The target is a bacterial helix-turn-helix conjugative transposon-like domain-containing protein, possibly just one domain of it. The site is a largely hydrophobic surface of helices and neighbouring loops, bordered by polar and charged residues.

Target sequence: MTTKKFDSDFDERGLLPYPVIVAATKGDPDAMKIVLQNYDAQIAALSVRKYRDERGNTYFGIDEDIRDRLRSRLIRAVLDFQF

The starting binder, a nanobody: QVQLQESGGGLVQAGGSLRLSCAASGSLSSLSIVGWYRQAPGKQRELLASILGFDMIKYADSVKDRFTISRDNAKNTVYLQINSLKPEDTAVYYCNSKSIADDDPDERYWGQGTQVTVSS

Predicted structure:
């Protein structure tokens, strides 16, 4: 078994490094973590919900159940992102 | 959901280039996965390139150095630039999409295809 260093530097267009993508699609947990981190902001934005306080004021917060569901779906999608 | 329409195909001489477009009728989410495929007569459909959002791209080894996938969020369109075309690239090219943010994250939506014909 060869030891690999993942190059976490994105390419000039801001894309995930190809070796990270290949390893993540094969289930490598370190590579998958990099992919999940790459989409953290997008997942968080889709997980925002509108809440009300006791005075009727609205505020926004992250619904952790939605966030966890989207993270799980992303993992599955990456594993299905195979050639 | 989303309806997709491919365009940009046609007849081109070997060595030429085409830019294929996959236009979506609804907004593609930031967590949409769009794939480009092709199918030549009598062959199985072949995945060429996939893009998740804007940031995660993977190519089939056979086309990695000749094809480029990209997404234009303002036009709600995913492109496949196909360069250095060979007669072997002759096929109907299809795109599809799915979104992990949808109610059914496994449902794929296919376009109708665009013909690419490469002459010698």
């Amino acid at each position: 078994m060869t030891t690999k260093k993942f190059d976490s530097d994105f390419d000039e267009r801001g894309l995930l490094p190809y070796p990270v993508i290949v390893a993540a699609t094969k289930g490598d947990p370190d590579a998958m973590k990099i992919v999940l981190q790459n989409y953290d902001a997008q997942i968080a934005a889709l997980s925002v919900r509108k809440y009300r306080d006791e005075r009727g004021n609205t505020y926004f917060g992250i619904d952790e159940d939605i966030r966890d569901r989207l993270r799980s779906r992303l993992i599955r999608a990456v594993l299905d992102f195979q050639f | 959901q989303v309806q997709l329409q491919e365009s940009g195909g046609g007849l081109v001489q070997a060595g030429g280039s085409l830019r294929l477009s996959c236009a979506a009728s609804g907004s593609l989410s930031s967590l949409s996965i769009v794939g480009w495929y092709r199918q030549a007569p009598g062959k199985q459909r072949e995945l060429l390139a996939s893009i998740l959002g804007f940031d995660m791209i993977k190519y089939a080894d056979s086309v990695k150095d000749r094809f480029t996938i990209s997404r234009d969020n303002a036009k709600n369109t995913v492109y496949l630039q196909i360069n250095s075309l060979k007669p072997e690239d002759t096929a109907v090219y299809y795109c599809n999409s799915k979104s992990i943010a949808d109610d059914d994250p496994d449902e794929r939506y296919w376009g109708q295809g665009t013909q690419v014909t490469v002459s010698s």

Numbering runs sequentially along each chain, without an antibody numbering scheme. All structures and binding effects here are computed by a model, and none is measured in the laboratory. Each mutant carries substitutions in the binder and is compared with the reference, the best design so far.

## Positions 30 and 59

What do S30→L and Y59→N do, when CDR1's S30 rests on target Q42 and CDR2's Y59 grazes target F83? Predicted binding is about the same. Both contacts persist, suggesting some tolerance here, while binder L31 gains target I43 and binder L52 stops packing on target Y39.

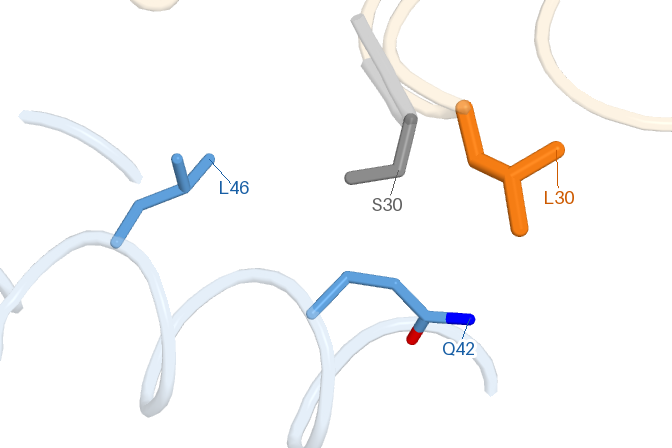
S30→L beside Q42 and L46, with the old side chain gray, the new one orange and target residues blue. In every panel, a dashed line is a polar contact in that particular model; some don't hold up in repeat predictions, and the text doesn't count them.

## Positions 31 and 55

Binder L31 packs against target Y39 and L46, and D55 brushes target G14, L15, L16, N38 and Y39. What follows from L31→K with D55→N? Predicted affinity falls sharply, and the model cannot place the binder reliably. A charge in leucine's hydrophobic niche is a plausible cause, though the substitutions are not separated.

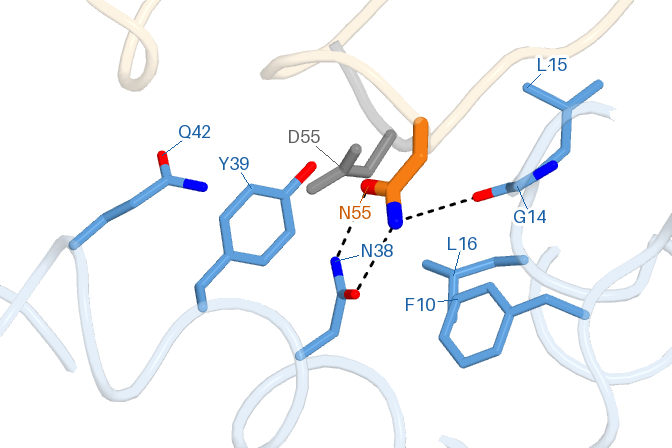
D55→N near target L15, L16, N38 and Y39.

## Positions 52 and 59

How do L52→F and Y59→F fare? Binder L52 touches target Y39, L74 and F81, with a backbone hydrogen bond to Y39, while Y59 skims target F83. Predicted affinity hardly moves. F52 keeps L74 and F81 but loses Y39, F59 has no lasting contact, and binder S30 gains a hydrogen bond to target Q42. A large hydrophobe seems acceptable at 52.

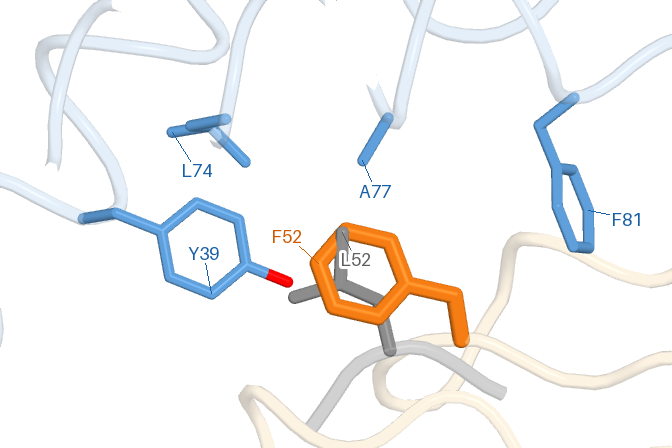
L52→F among target Y39, L74, A77 and F81.

## Positions 33 and 57

What about I33→P and I57→T, where I33 lies against target F81 and I57 lightly touches target Y18, I21 and F81? The pair is predicted to impair binding, and the pose becomes uncertain. Proline may distort the backbone, or threonine may offer too little hydrophobic surface.

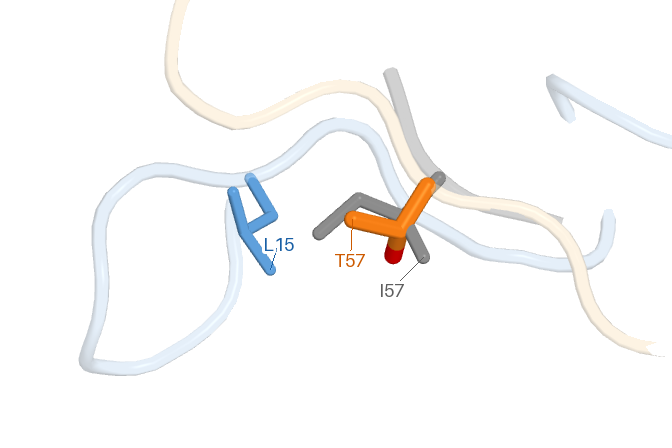
I57→T near target L15, overlaid on the reference pose.

## Positions 31 and 59

Suppose L31→N replaces the leucine on target Y39 and L46, and Y59→R the tyrosine near target F83? This mutant is expected to be a much weaker binder, with no dependable pose. As with lysine, a polar side chain at 31 may suit the hydrophobic surroundings poorly.

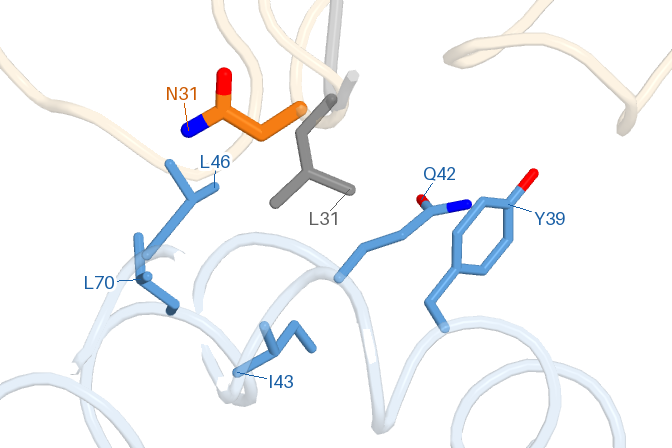
L31→N overlaid on the reference pose near target Y39, I43, L46 and L70.

## Positions 52 and 59

Binder L52 lies against target Y39, L74 and F81, with Y59 just reaching target F83. What do L52→T and Y59→H bring? Predicted binding is weaker, and the binder's placement is unclear. Threonine may be too short and polar to fill the space that leucine or phenylalanine occupies.

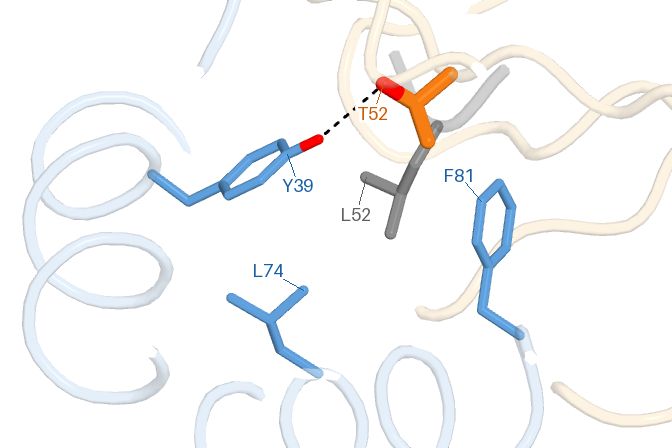
L52→T beside target Y39, L74 and F81.

## Positions 100 and 103

In CDR3, I100 packs on target R73 and L74 and makes a backbone hydrogen bond to R73, which D103 only grazes. What is the effect of I100→L with D103→E? Predicted affinity rises, and the mutant becomes the reference. L100 keeps those contacts and adds target A77, while E103 stays peripheral. Leucine branches farther from the backbone and may fit the helix better, although neither substitution is tested alone.

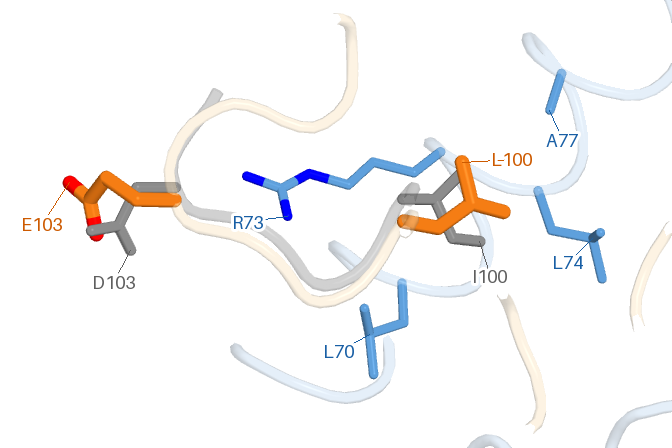
I100→L and D103→E with target L70, R73, L74 and A77.

## Positions 100 and 101

What happens with L100→A and A101→L, given that L100 covers target R73, L74 and A77 and A101 touches target L46? The exchange is predicted to impair binding. A100 scarcely reaches its partners, while L101 takes up target L70, L74 and a backbone bond to R73. Binder L31 loses L46 and binder L52 loses L74, so moving the bulk may disturb neighbouring loops.

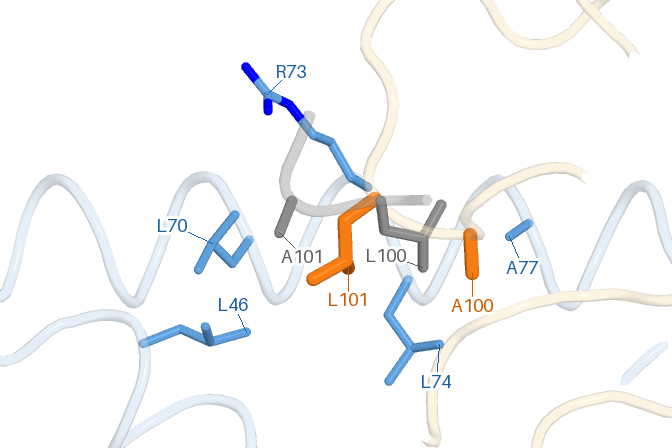
L100→A and A101→L with target L46, L70, R73, L74 and A77.

## Positions 31 and 50

How does the binder respond to L31→P and S50→Q, with L31 on target Y39 and L46 and S50 on target F81? Predicted binding is far weaker. Q50 still meets F81, but P31 retains only L46. Binder D55 also loses its backbone pairing with target L16, hinting at a wider shift.

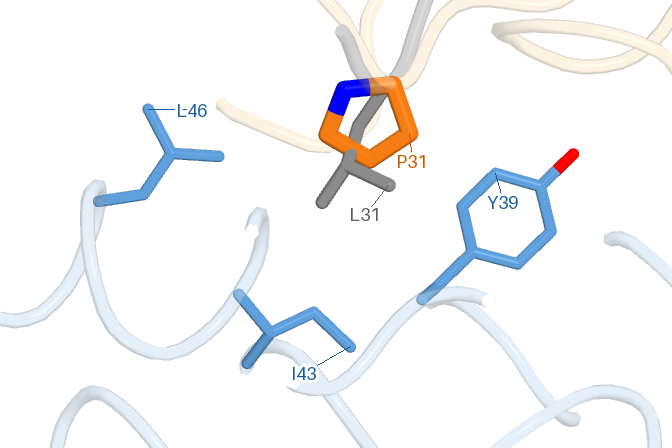
L31→P near target Y39, I43 and L46.

## Positions 52 and 102

Binder L52 contacts target Y39, L74 and F81, and D102 makes a backbone hydrogen bond to target R73. What comes of L52→D and D102→R? Predicted affinity drops steeply, and no reliable pose emerges. Burying aspartate among hydrophobes is probably costly, and the new arginine may repel R73.

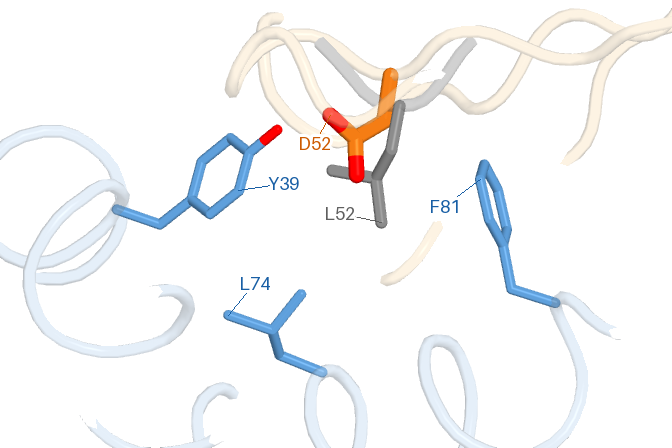
L52→D overlaid on the reference pose beside target Y39, L74 and F81.

## Positions 54 and 55

What do F54→D and D55→A change? F54 grazes target L15. D55 now packs on L15, pairs backbones with target L16, and hydrogen-bonds to target N38 and Y39. The substitutions are predicted to improve binding, and both enter the reference. D54 remains marginal, while A55 gives up the N38 and Y39 bonds, keeps the backbone pairing and packs on L16. Alanine may spare the cost of burying a charge, though D54 could also contribute.

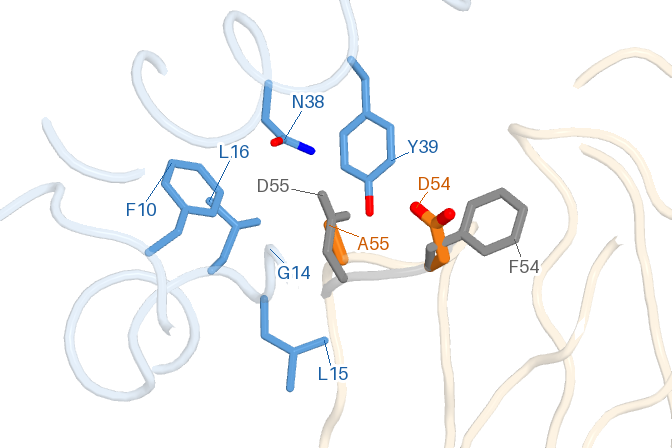
D55→A and F54→D near target L15, L16, N38 and Y39.

## Positions 58 and 59

With K58 against target F81 and F83, and Y59 skimming F83, how do K58→A and Y59→R fare? The mutant is expected to be a stronger binder and becomes the reference. Both positions keep their contacts, although binder L47 leaves F83. Alanine may suit the aromatic rings better than charged lysine does, but the contacts do not settle this. R59's presence here also points toward L31→N as the source of the earlier loss.

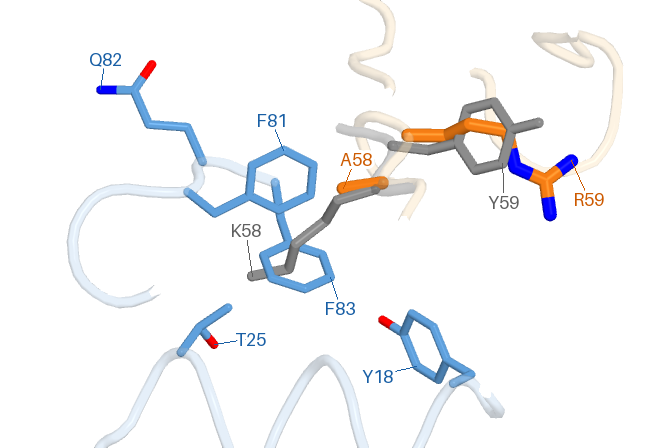
K58→A and Y59→R near target T25, F81, Q82 and F83.

## Positions 50 and 53

Binder S50 sits against target F81, and G53 just reaches target Y39. What results from S50→Y and G53→K? Predicted binding weakens greatly, leaving the pose unresolved. Both add considerable bulk and may crowd the interface, and losing glycine could also strain the CDR2 turn.

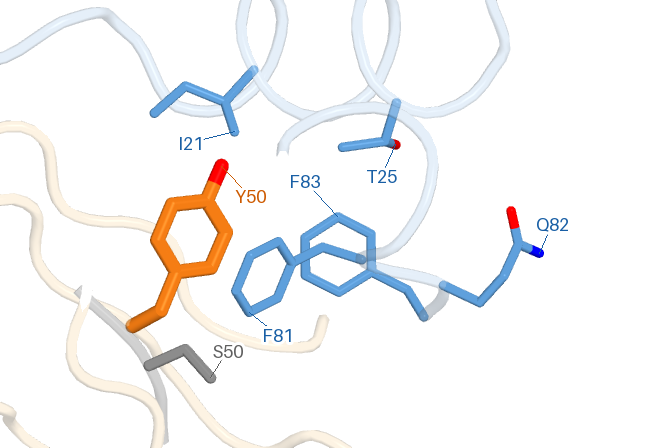
S50→Y near target I21, T25, F81 and F83.

## Positions 57 and 101

What if I57→P and A101→L replace residues that rest on target L15 and L46, respectively? They are predicted to impair binding severely. P57 keeps L15 and L101 adds target L70, but binder M56 loses a backbone hydrogen bond to target Y39. Proline may bend that strand, or leucine may crowd position 101.

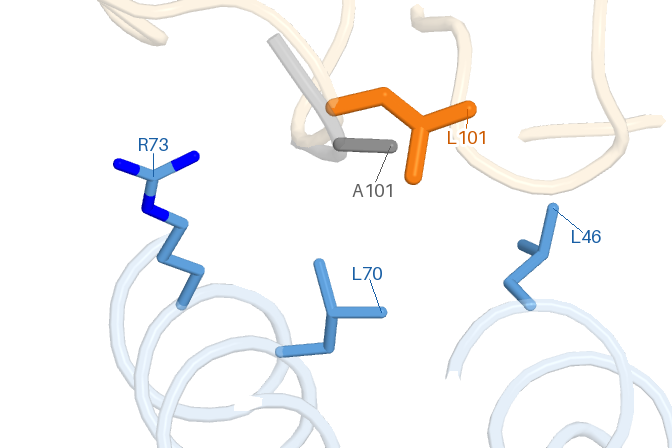
A101→L with target L46, L70 and R73.

## Positions 100 and 101

How do L100→F and A101→L compare with leucine on target R73, L74 and A77 and alanine on target L46? Predicted affinity falls a long way. F100 keeps the packing but loses the backbone bond to R73, and L101 only brushes target L70 and R73. Together they may hold CDR3 out of position.

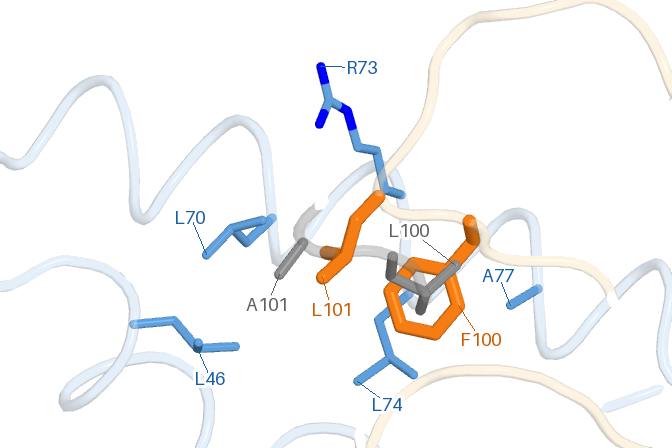
L100→F and A101→L with target L46, L70, R73, L74 and A77.

## Positions 100 and 108

And L100→F with R108→K, where L100 meets target R73, L74 and A77 but R108 has no stable partner? Predicted binding is much weaker. F100 retains leucine's contacts, yet binder L31, M56 and A101 lose theirs with target L70, Y39 and L46, respectively. Since K108 also makes no stable contact, the ring's bulk is the likelier cause.

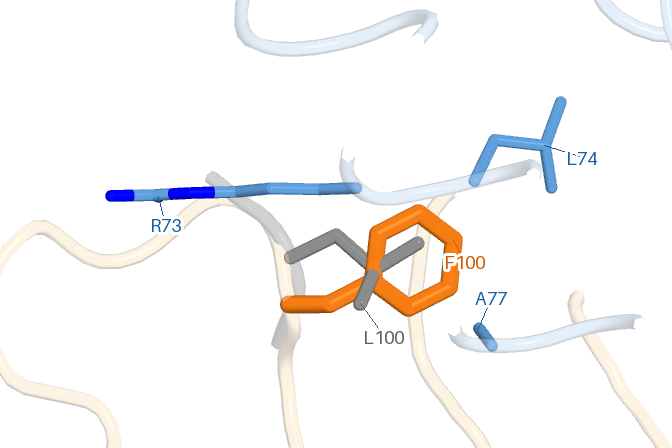
L100→F against target R73, L74 and A77.

## Positions 31 and 57

Binder L31 now touches target Y39, L46 and L70, and I57 touches target L15. What do L31→F and I57→V do? A weaker binder is expected. V57 keeps L15, while F31 gains target I43 and L74 but leaves Y39, as does the backbone of binder M56. Fit at 31 seems to matter as well as hydrophobicity.

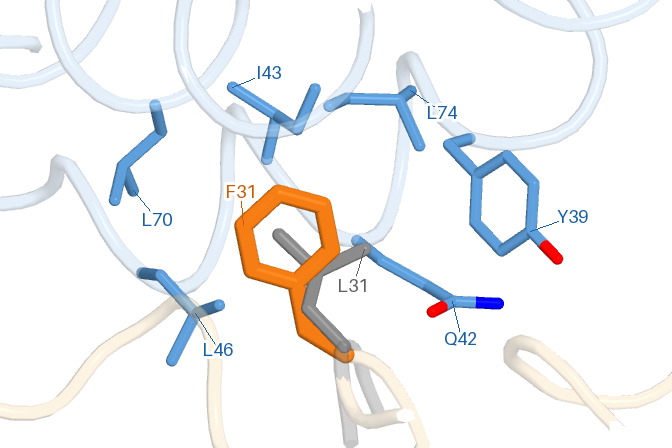
L31→F among target Y39, I43, L46, L70 and L74.

## Positions 51 and 52

What follows I51→V and L52→V, with I51 grazing target F81 and L52 on target Y39 and L74? Predicted affinity falls heavily, with no trustworthy pose. Valine, like threonine, may be too short at 52, though V51 could also affect the fold.

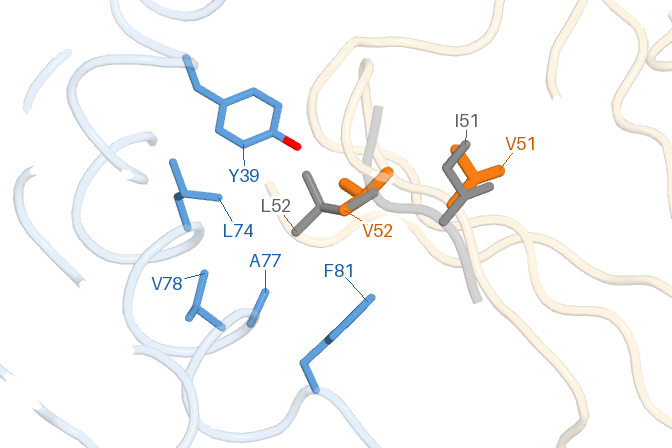
L52→V and I51→V overlaid on the reference pose near target Y39, L74 and F81.

## Positions 100 and 105

Binder L100 lies on target R73, L74 and A77, and P105 on R73. What is the effect of L100→M and P105→A? They are predicted to impair binding greatly. M100 preserves leucine's contacts, but A105 loses R73, and binder L31 and A101 lose target L70 and L46, respectively. Either flexible methionine or the missing proline could loosen CDR3.

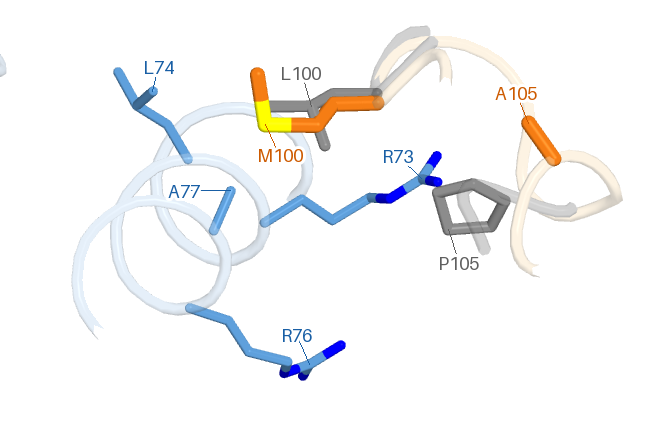
L100→M and P105→A near target R73, L74, R76 and A77.

## The final design

The best design carries F54→D, D55→A, K58→A, Y59→R, I100→L and D103→E. Its predicted binding is far stronger than the starting nanobody's, with moderate confidence in the modelled interface.

Final sequence: QVQLQESGGGLVQAGGSLRLSCAASGSLSSLSIVGWYRQAPGKQRELLASILGDAMIARADSVKDRFTISRDNAKNTVYLQINSLKPEDTAVYYCNSKSLADEDPDERYWGQGTQVTVSS

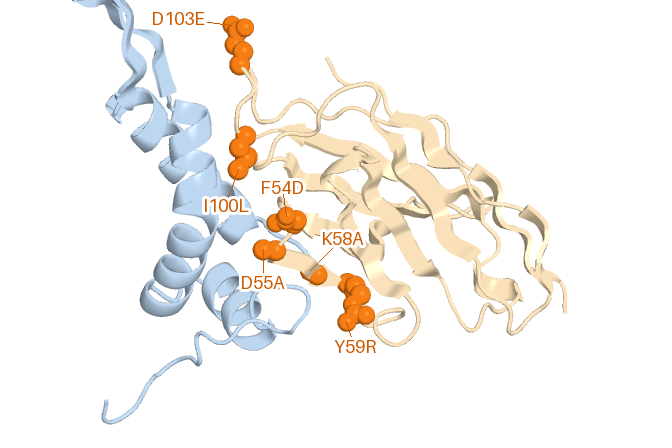
The final complex, with the target pale blue, the binder pale orange and the substituted side chains as orange spheres.

## What the target wants

The predictions favor well-fitted hydrophobic side chains on the target's helices: leucine at binder 31 against Y39, L46 and L70, leucine or perhaps phenylalanine at 52 against L74, and leucine at 100 against R73, L74 and A77. Binder M56, never varied, covers target L16, I21, V78 and F81.

Small residues are favored at binder 50, 55, 58 and 101, as is glycine at 53. Backbone hydrogen bonds tie CDR2 to target L16 and Y39, and CDR3 to target R73, while binder P105 packs on R73 and binder D106 forms a salt bridge with target R76. Position 59 appears tolerant.

The predictions argue against polar or charged residues at 31 and 52, short side chains at 52 and 100, an aromatic ring at 100, added bulk at 50 or 101, and new prolines at 31, 33 or 57. Because every mutant carries two substitutions, these preferences remain inferences.